The surface this nanobody is modelled to cover is a patch of helices and adjoining loops on a helix-turn-helix domain-containing protein from Bacillota. It mixes aromatic and aliphatic side chains with lysines, asparagines and an aspartate.

Target sequence: MSVAKEIKTYLTANDIKQKWLANKIGIDCDKLSQSLNDKRKLDTEEFAKITIALNVPADTFIKKRDSD

Starting nanobody (VHH): QVQLQESGGGLVQPGGSLRLSCAASGRISSYFAMGWFRQAPGKGREFVASILLSSGSTDYTDSVKGRFTISRDNAKNTMYLQMNNLKPEDTATYYCARAVVRGNSRDEEDYDHWGQGTQVTVSS

Co-folded model of the target and the binder:
Amino acid sequence: MSVAKEIKTYLTANDIKQKWLANKIGIDCDKLSQSLNDKRKLDTEEFAKITIALNVPADTFIKKRDSD
Amino acid sequence: QVQLQESGGGLVQPGGSLRLSCAASGRISSYFAMGWFRQAPGKGREFVASILLSSGSTDYTDSVKGRFTISRDNAKNTMYLQMNNLKPEDTATYYCARAVVRGNSRDEEDYDHWGQGTQVTVSS
């Protein structure tokens, strides 16, 4: 699952509005929606702003795969 | 969806007490805080108190410390604000809100779900 899809899942699971997040990080809501639906590249700066805005560690959205 | 409904406001004399309730519908993760903000006529909305759902850790603006107590009943999904020794300057519309960042926050921009408000009037 992509980082963008992990972020979208987090927002949906916690009933967090994408419009709120877009406003918090200073990007257009349509552009954030496109990034979270893999229609637009989610770059490193936007990812960092999202983690800061939500006050979560960056690895919150990175799934670890164990050797099991 | 998260929905919030305040109750318990009213008219009270100086020195009196009120208890506000905020009933939440929908699931709220314990990583988030709930808070109370207030807005007097002609002024901006200001932070009053917050409680972190996981730990019960509280935060209060200085002007209400020792007079207001925020609490939560996890079984009822309800947050309370006990307001004692009320003063005329406490007159405002009180709003409850759910934070969308982890931890307590005084910044109203960190809250995305708001109730419609309940009026508290402190007057003789």
């Amino acid at each position: 699952m992509s980082v963008a899809k992990e972020i979208k899942t987090y927002l949906t699971a916690n009933d967090i509005k994408q419009k709120w997040l877009a406003n918090k990080i200073g990007i257009d809501c349509d552009k954030l929606s496109q990034s979270l639906n893999d229609k637009r590249k989610l770059d490193t700066e936007e990812f960092a702003k999202i983690t800061i805005a939500l006050n979560v560690p960056a690895d919150t959205f990175i799934k670890k795969r164990d050797s099991d | 969806q998260v929905q919030l409904q305040e109750s318990g406001g009213g008219l009270v004399q100086p020195g009196g007490s009120l208890r506000l309730s905020c009933a939440a519908s929908g699931r709220i993760s314990s990583y988030f805080a709930m808070g109370w903000f207030r807005q007097a006529p002609g002024k901006g909305r200001e932070f009053v108190a917050s409680i972190l759902l996981s730990s019960g850790s509280t935060d209060y603006t200085d002007s209400v410390k020792g007079r207001f107590t925020i609490s939560r009943d996890n079984a009822k999904n309800t947050m309370y604000l006990q307001m004692n020794n009320l003063k005329p300057e406490d007159t405002a519309t009180y709003y409850c809100a759910r934070a969308v960042v982890r931890g307590n926050s005084r910044d109203e921009e960190d809250y995305d779900h708001w109730g419609q408000g309940t009026q508290v009037t402190v007057s003789s």

On the target, Tyr10, Asn14, Trp20, Lys24, Ala53 and Leu54 lie in helices, and Asp15, Ile16, Lys17, Asn55 and Val56 in loops. Numbering runs sequentially along each chain, without an antibody scheme. All structures and shifts in binding here come from computation, not experiment. Each candidate makes substitutions in the current lead, meaning the best binder so far.

### Candidate 1: Val100→Phe

Val100 sits in CDR3, with unknown contacts because the starting nanobody cannot be placed reliably on the target. Introduced into the current lead, Val100→Phe produces a predicted loss in binding. Placement stays uncertain with the aromatic ring, so no contact explains the drop.

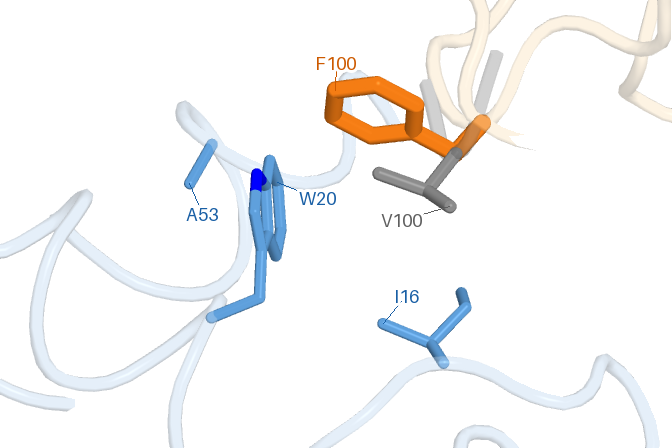
Val100→Phe, with the old side chain gray, the new one orange, and target Ile16, Trp20 and Ala53 blue. In every panel, a dashed line is a polar contact in that particular model; the discussion ignores those that don't recur across predictions.

### Candidate 2: Arg102→Lys and Asp112→Leu

Neither CDR3 residue has an assignable partner in the lead. When you put Arg102→Lys and Asp112→Leu into the binder, predicted affinity falls. One substitution keeps a positive charge and the other removes a negative one, but there is no trustworthy pose and their effects cannot be separated.

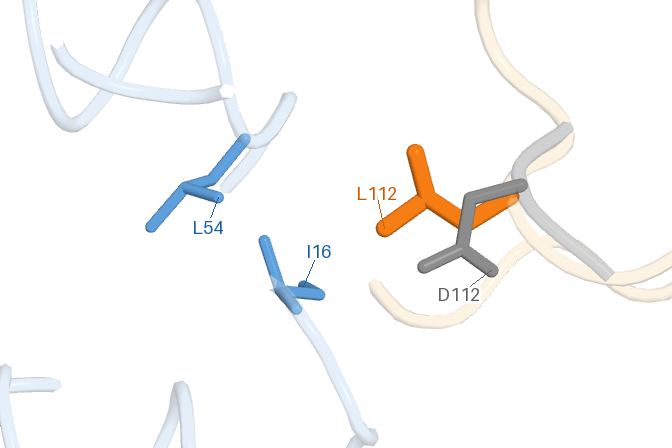
Asp112→Leu with target Ile16 and Leu54, the old binder superposed on the new pose.

### Candidate 3: Arg27→Tyr and His113→Leu

Arg27 in CDR1 and His113 in CDR3 also lack defined contacts. As for Arg27→Tyr with His113→Leu, this binder is predicted to hold the target more loosely. Both side chains become more hydrophobic, yet no clear binding mode emerges to explain the result.

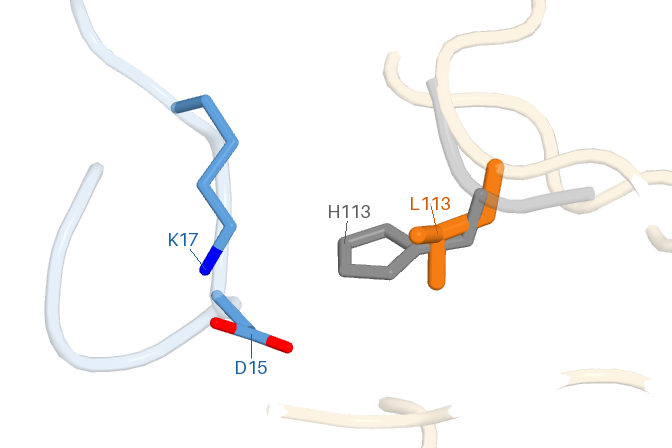
His113→Leu with target Asp15 and Lys17.

### Candidate 4: Val101→Ile and Arg102→Pro

What these CDR3 neighbours touch in the lead is unresolved. Introduced together, Val101→Ile and Arg102→Pro produce a computed loss in binding. Isoleucine adds a carbon and proline restricts the backbone, but the complex is too uncertain to show whether either matters.

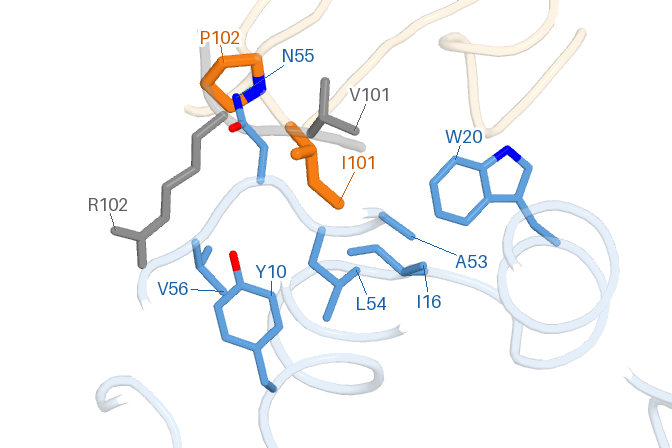
Val101→Ile and Arg102→Pro with target residues including Trp20, Leu54, Asn55 and Val56.

### Candidate 5: Arg102→Pro

Here Arg102, still without known partners, changes alone. When you put Arg102→Pro into the binder, expected affinity falls, and the starting sequence remains the lead. No reliable contacts appear. Proline lacks a backbone NH and limits loop shape, and either could be the cost.

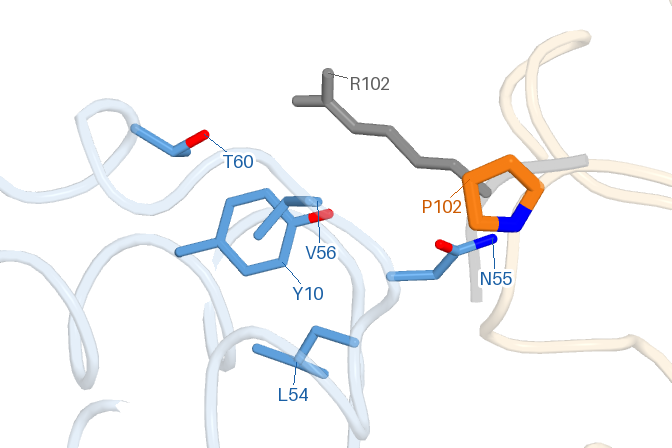
Arg102→Pro with target Tyr10, Leu54, Asn55, Val56 and Thr60.

### Candidate 6: Val100→Asn

Val100, with no defined contacts, gives way to a small polar amide. With Val100→Asn, the binder is predicted to bind far more tightly, and this becomes the current lead.

The complex now has a well-defined pose, with Asn100 resting against target Ile16 and Trp20. Those are hydrophobic partners, so simple matching of polarity does not explain the gain. Asparagine is not branched at the beta carbon and tolerates backbone angles that valine disfavors, so it may let CDR3 adopt a shape that fits.

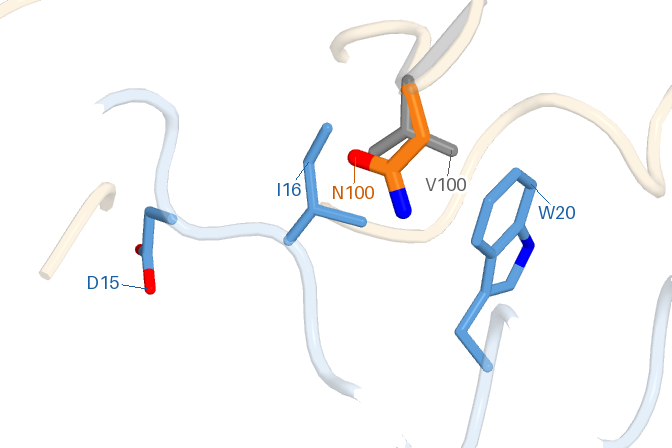
Val100→Asn with target Asp15, Ile16 and Trp20.

### Candidate 7: Asn100→Val and Asp112→Met

Asn100 touches target Ile16 and Trp20, while Asp112 forms a salt bridge with target Lys17 and leans on the same tryptophan. Introduced into the current lead, Asn100→Val and Asp112→Met produce a large predicted loss in binding. The pose is uncertain again, as in every earlier design with Val100, although methionine may contribute.

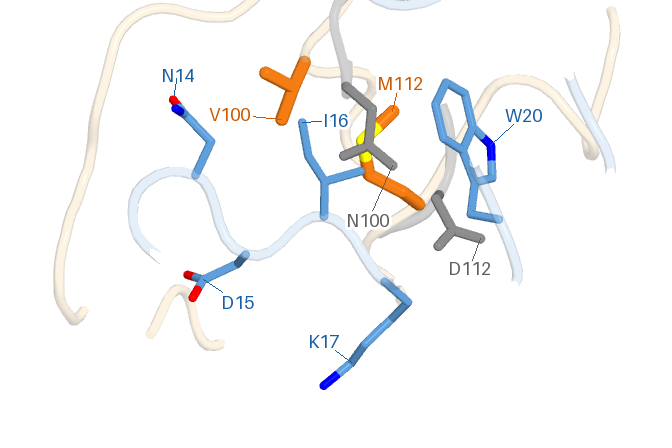
Asn100→Val and Asp112→Met with target residues including Ile16, Lys17 and Trp20.

### Candidate 8: Asp112→Glu

This lengthens the acid that meets target Lys17 and Trp20 by one carbon. When you put Asp112→Glu into the binder, predicted affinity roughly holds, and the lead keeps aspartate.

Glu112 touches both target residues, with a hydrogen bond to the Lys17 backbone replacing the salt bridge. Binder Val101 loses its contact with target Trp20. The new interactions may offset the lost ones, which suggests the salt bridge itself is replaceable.

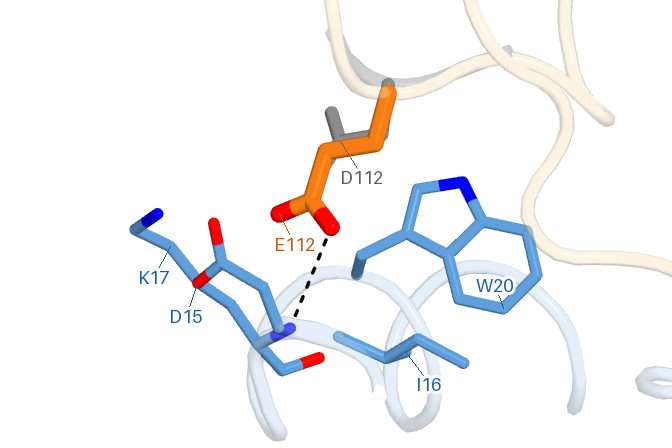
Asp112→Glu with target Asp15, Ile16, Lys17 and Trp20.

### Candidate 9: Asp112→Met

The same partner of target Lys17 and Trp20 now becomes nonpolar. With Asp112→Met alone, the binder is modelled to bind far more loosely.

Met112 still lies against target Trp20, and binder Arg102 gains packing with target Asn55, but the link to target Lys17 is gone. Set beside glutamate, this suggests that position 112 needs a polar interaction with that lysine, which a greasy side chain cannot supply.

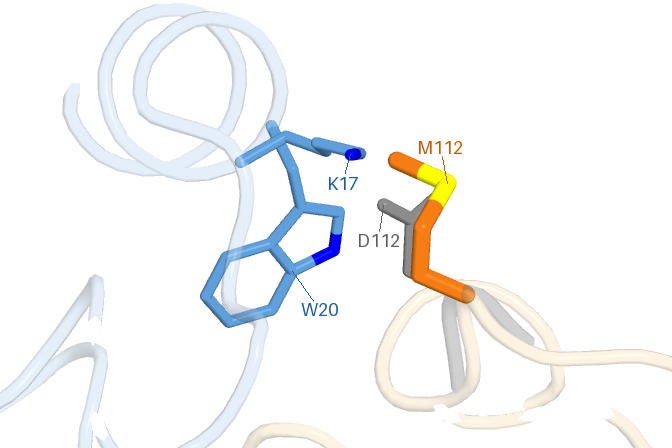
Asp112→Met with target Lys17 and Trp20.

### Candidate 10: His113→Arg

His113, at the end of CDR3, sits against target Asp15 and hydrogen-bonds to its backbone. Introduced into the current lead, His113→Arg produces a large computed loss in binding. The binder can no longer be placed reliably. Arginine near aspartate looks attractive by charge, but the backbone bond probably depends on histidine's shorter reach.

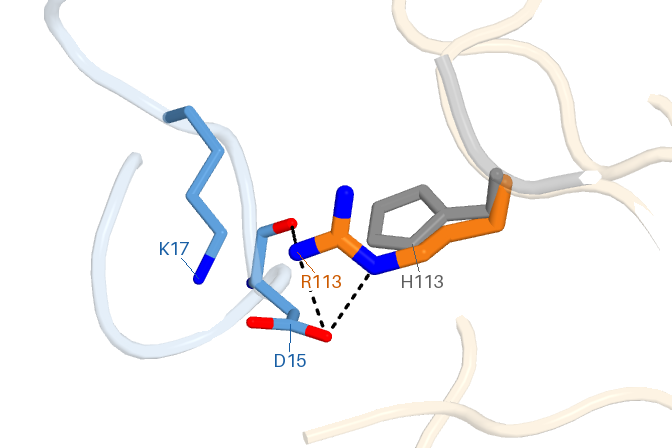
His113→Arg with target Asp15 and Lys17.

### Candidate 11: Ser54→Leu and Asp112→Met

Binder Ser54 in CDR2 has no consistent partner, whereas Asp112 engages target Lys17 and Trp20. When you put Ser54→Leu and Asp112→Met into the binder, predicted affinity falls sharply, and the pose becomes uncertain. Methionine alone already carries a large penalty, so this says little about the leucine beyond its failure to compensate.

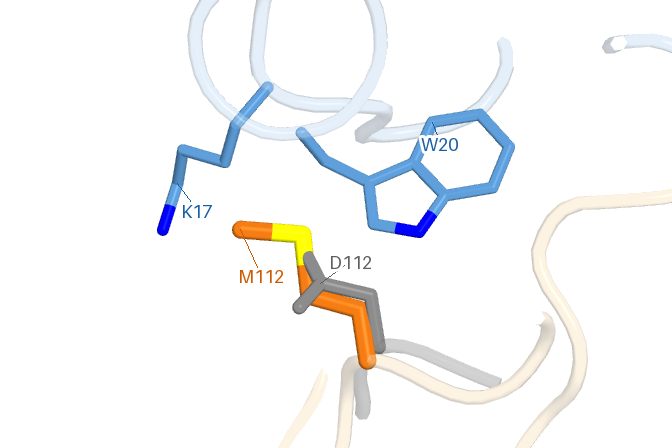
Asp112→Met with target Lys17 and Trp20.

### Candidate 12: Phe32→Asp and Arg102→Tyr

Phe32 in CDR1 contacts target Asn14 and Ile16. Arg102 touches target Val56, and its main chain hydrogen-bonds to target Asn55 and the target Leu54 backbone. As for Phe32→Asp with Arg102→Tyr, the binder is expected to bind far more loosely. No dependable pose remains. Swapping a packing ring for a charge could be costly, as could a rigid ring at 102, but neither is isolated.

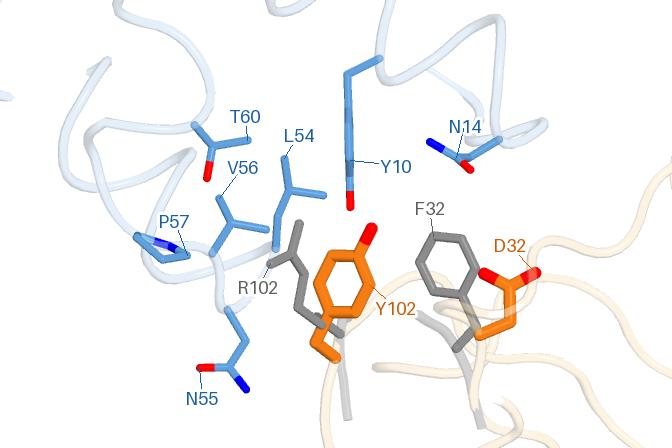
Phe32→Asp and Arg102→Tyr overlaid on the earlier design's pose, with target residues including Asn14, Leu54, Asn55 and Val56.

### Candidate 13: Arg98→His and Asn100→Asp

Arg98 in CDR3 hydrogen-bonds to the backbone of target Asn14, and Asn100 meets target Ile16 and Trp20. Introduced together, Arg98→His and Asn100→Asp produce a large predicted loss in binding, with no clear placement. Histidine may be too short for the bond, and aspartate would put a charge against hydrophobic groups. Either or both could be responsible.

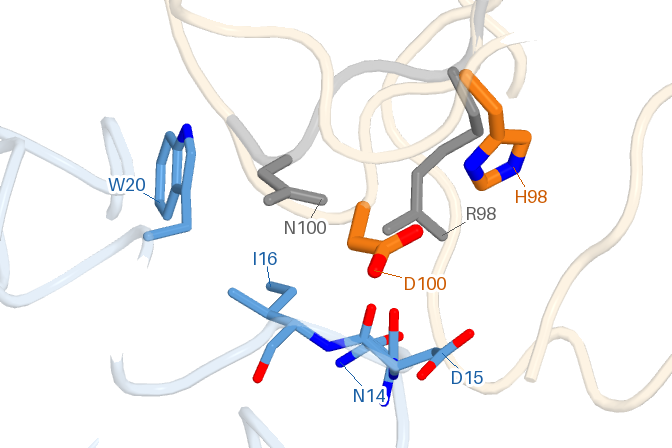
Arg98→His and Asn100→Asp overlaid on the earlier design's pose, with target Asn14, Asp15, Ile16 and Trp20.

### Candidate 14: Arg102→Asn and Asp112→Asn

Arg102 runs along target Leu54, Asn55 and Val56, while Asp112 pairs with target Lys17 beside Trp20. When you put Arg102→Asn and Asp112→Asn into the binder, computed affinity falls steeply, and the contacts become undefined. Losing the acid at 112 would fit the methionine result, but the substitution at 102 may share the blame.

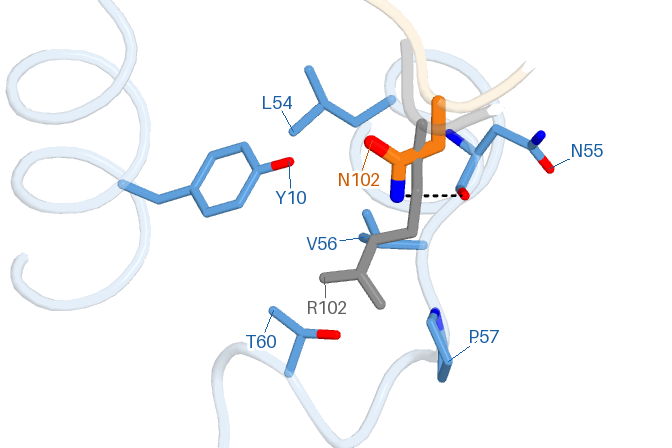
Arg102→Asn with target residues including Tyr10, Leu54, Asn55 and Val56.

### Candidate 15: Ser29→Asp

Ser29 in CDR1 only grazes target Asn14. With Ser29→Asp, the binder is predicted to bind about as well as the current lead, which keeps serine. Asp29 makes the same marginal contact, so the position probably lies too far out on the rim for this charge to matter.

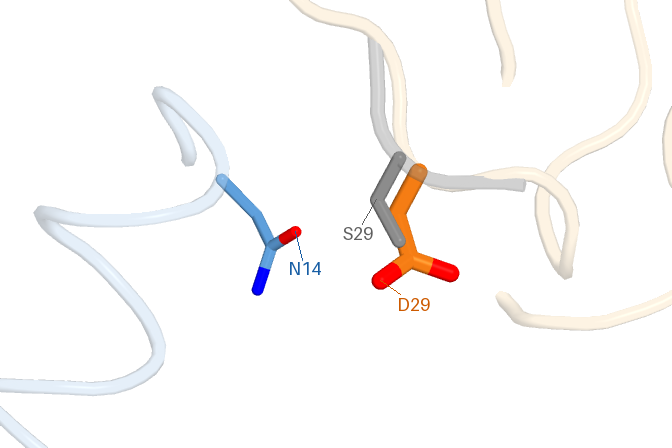
Ser29→Asp with target Asn14.

### Candidate 16: Val101→Trp

Val101 nestles against target Trp20 and Leu54. Introduced into the current lead, Val101→Trp produces a large modelled loss in binding, and the pose is no longer credible. Both side chains are hydrophobic, so size is the likelier problem: an indole may not fit where valine does.

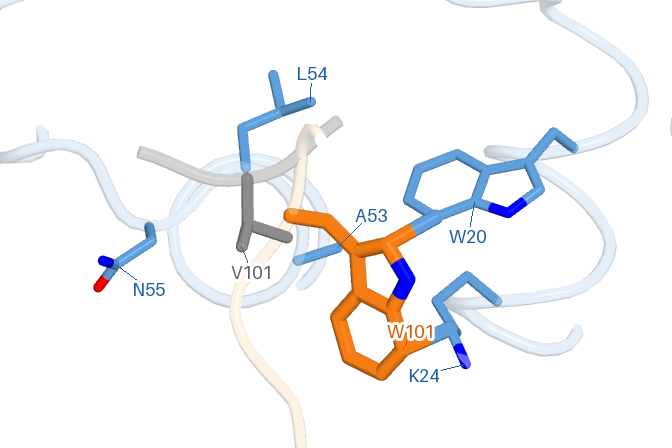
Val101→Trp with target Trp20, Lys24, Ala53, Leu54 and Asn55.

### Candidate 17: Asn100→Tyr

Asn100 lies against target Ile16 and Trp20. When you put Asn100→Tyr into the binder, predicted affinity drops a long way, leaving no reliable placement. An aromatic ring might seem a natural partner for those residues, but phenylalanine also fares poorly in the starting sequence. The loop probably has little room here.

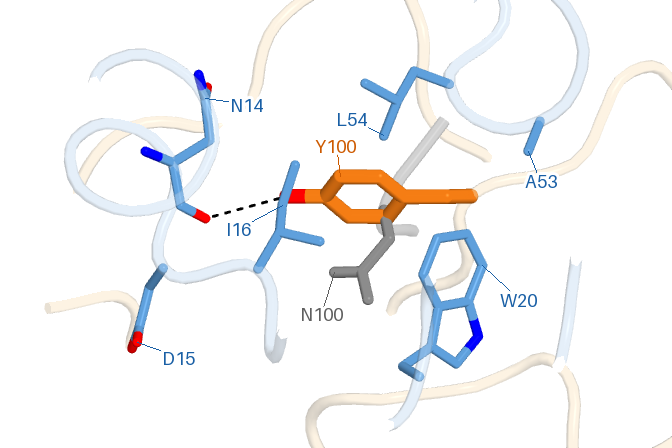
Asn100→Tyr with target residues including Ile16, Trp20, Ala53 and Leu54.

### Candidate 18: Tyr31→Arg and Arg102→Val

Tyr31 in CDR1 makes no persistent contact. Arg102 bonds through its backbone to target Leu54 and Asn55 and touches target Val56. As for Tyr31→Arg with Arg102→Val, the binder is predicted to bind more tightly, and both substitutions pass into the current lead.

Arg31 just brushes target Tyr10, while Val102 keeps the backbone hydrogen bonds and the contact with target Val56. Those interactions evidently do not require arginine. Valine favors an extended backbone and may suit its nonpolar neighbour, but neither substitution is tested alone, so the gain belongs to the pair.

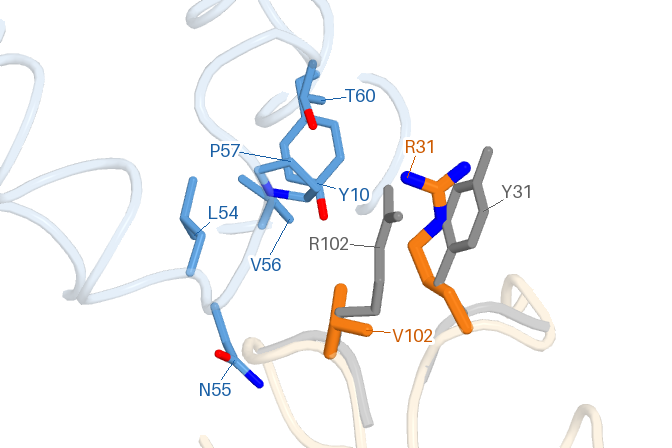
Tyr31→Arg and Arg102→Val with target residues including Tyr10, Leu54, Asn55 and Val56.

### Candidate 19: Arg98→Lys

Arg98 donates a hydrogen bond to the backbone of target Asn14. Introduced into the current lead, Arg98→Lys produces a large predicted loss in binding, so arginine stays. The pose becomes uncertain even though the charge is preserved, which suggests that the reach and geometry of the guanidinium group are what count.

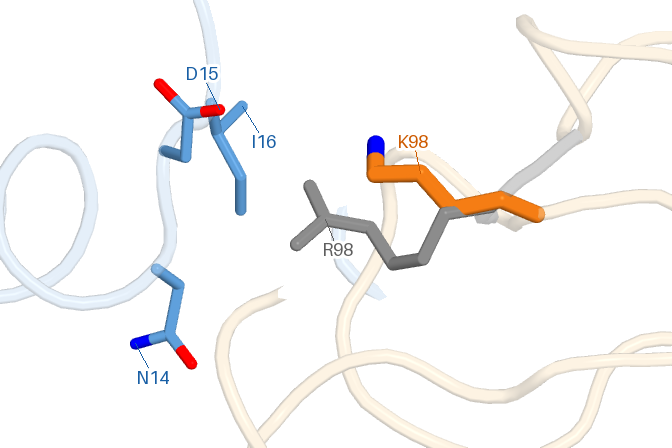
Arg98→Lys with target Asn14, Asp15 and Ile16.

### What the predictions favor

The best design overall carries Tyr31→Arg, Val100→Asn and Arg102→Val. It has a confidently modelled interface and is predicted to bind far better than the starting nanobody.

Final sequence: QVQLQESGGGLVQPGGSLRLSCAASGRISSRFAMGWFRQAPGKGREFVASILLSSGSTDYTDSVKGRFTISRDNAKNTMYLQMNNLKPEDTATYYCARANVVGNSRDEEDYDHWGQGTQVTVSS

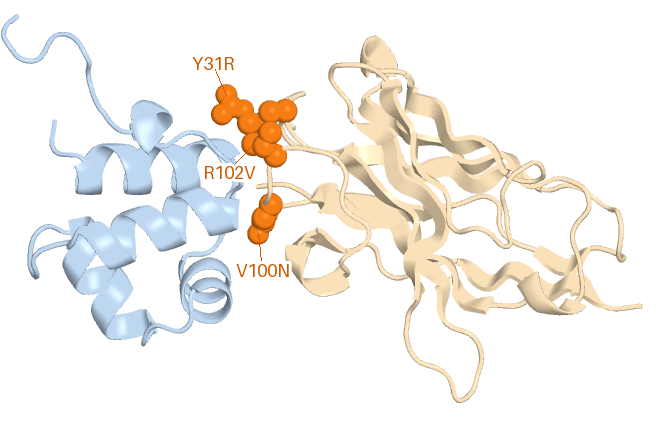
The final complex, with the target pale blue, the binder pale orange, and side chains that differ from the start as orange spheres.

CDR3 carries most of the modelled interface. The predictions favor compact side chains at its center: Asn100 against target Ile16 and Trp20, and Val101 against target Trp20 and Leu54. Position 102 needs a backbone free to bond with target Leu54 and Asn55, and valine there is favored in combination with Arg31.

Around that center, they favor Arg98 and His113 for hydrogen bonds to the backbones of target Asn14 and Asp15, respectively, and aspartate or glutamate at 112 to engage target Lys17. Binder Phe32 rests on target Asn14. Framework Val2 meets target Asp15, the Glu109 backbone bonds to target Trp20, and Asp110 forms a salt bridge with target Lys24, though no candidate varies these last positions.

The predictions argue against aromatic bulk at 100 or 101, valine at 100, proline at 102 and a nonpolar residue at 112. They also caution against choosing by charge alone at 98 and 113, where the fit to the target's backbone appears to matter more.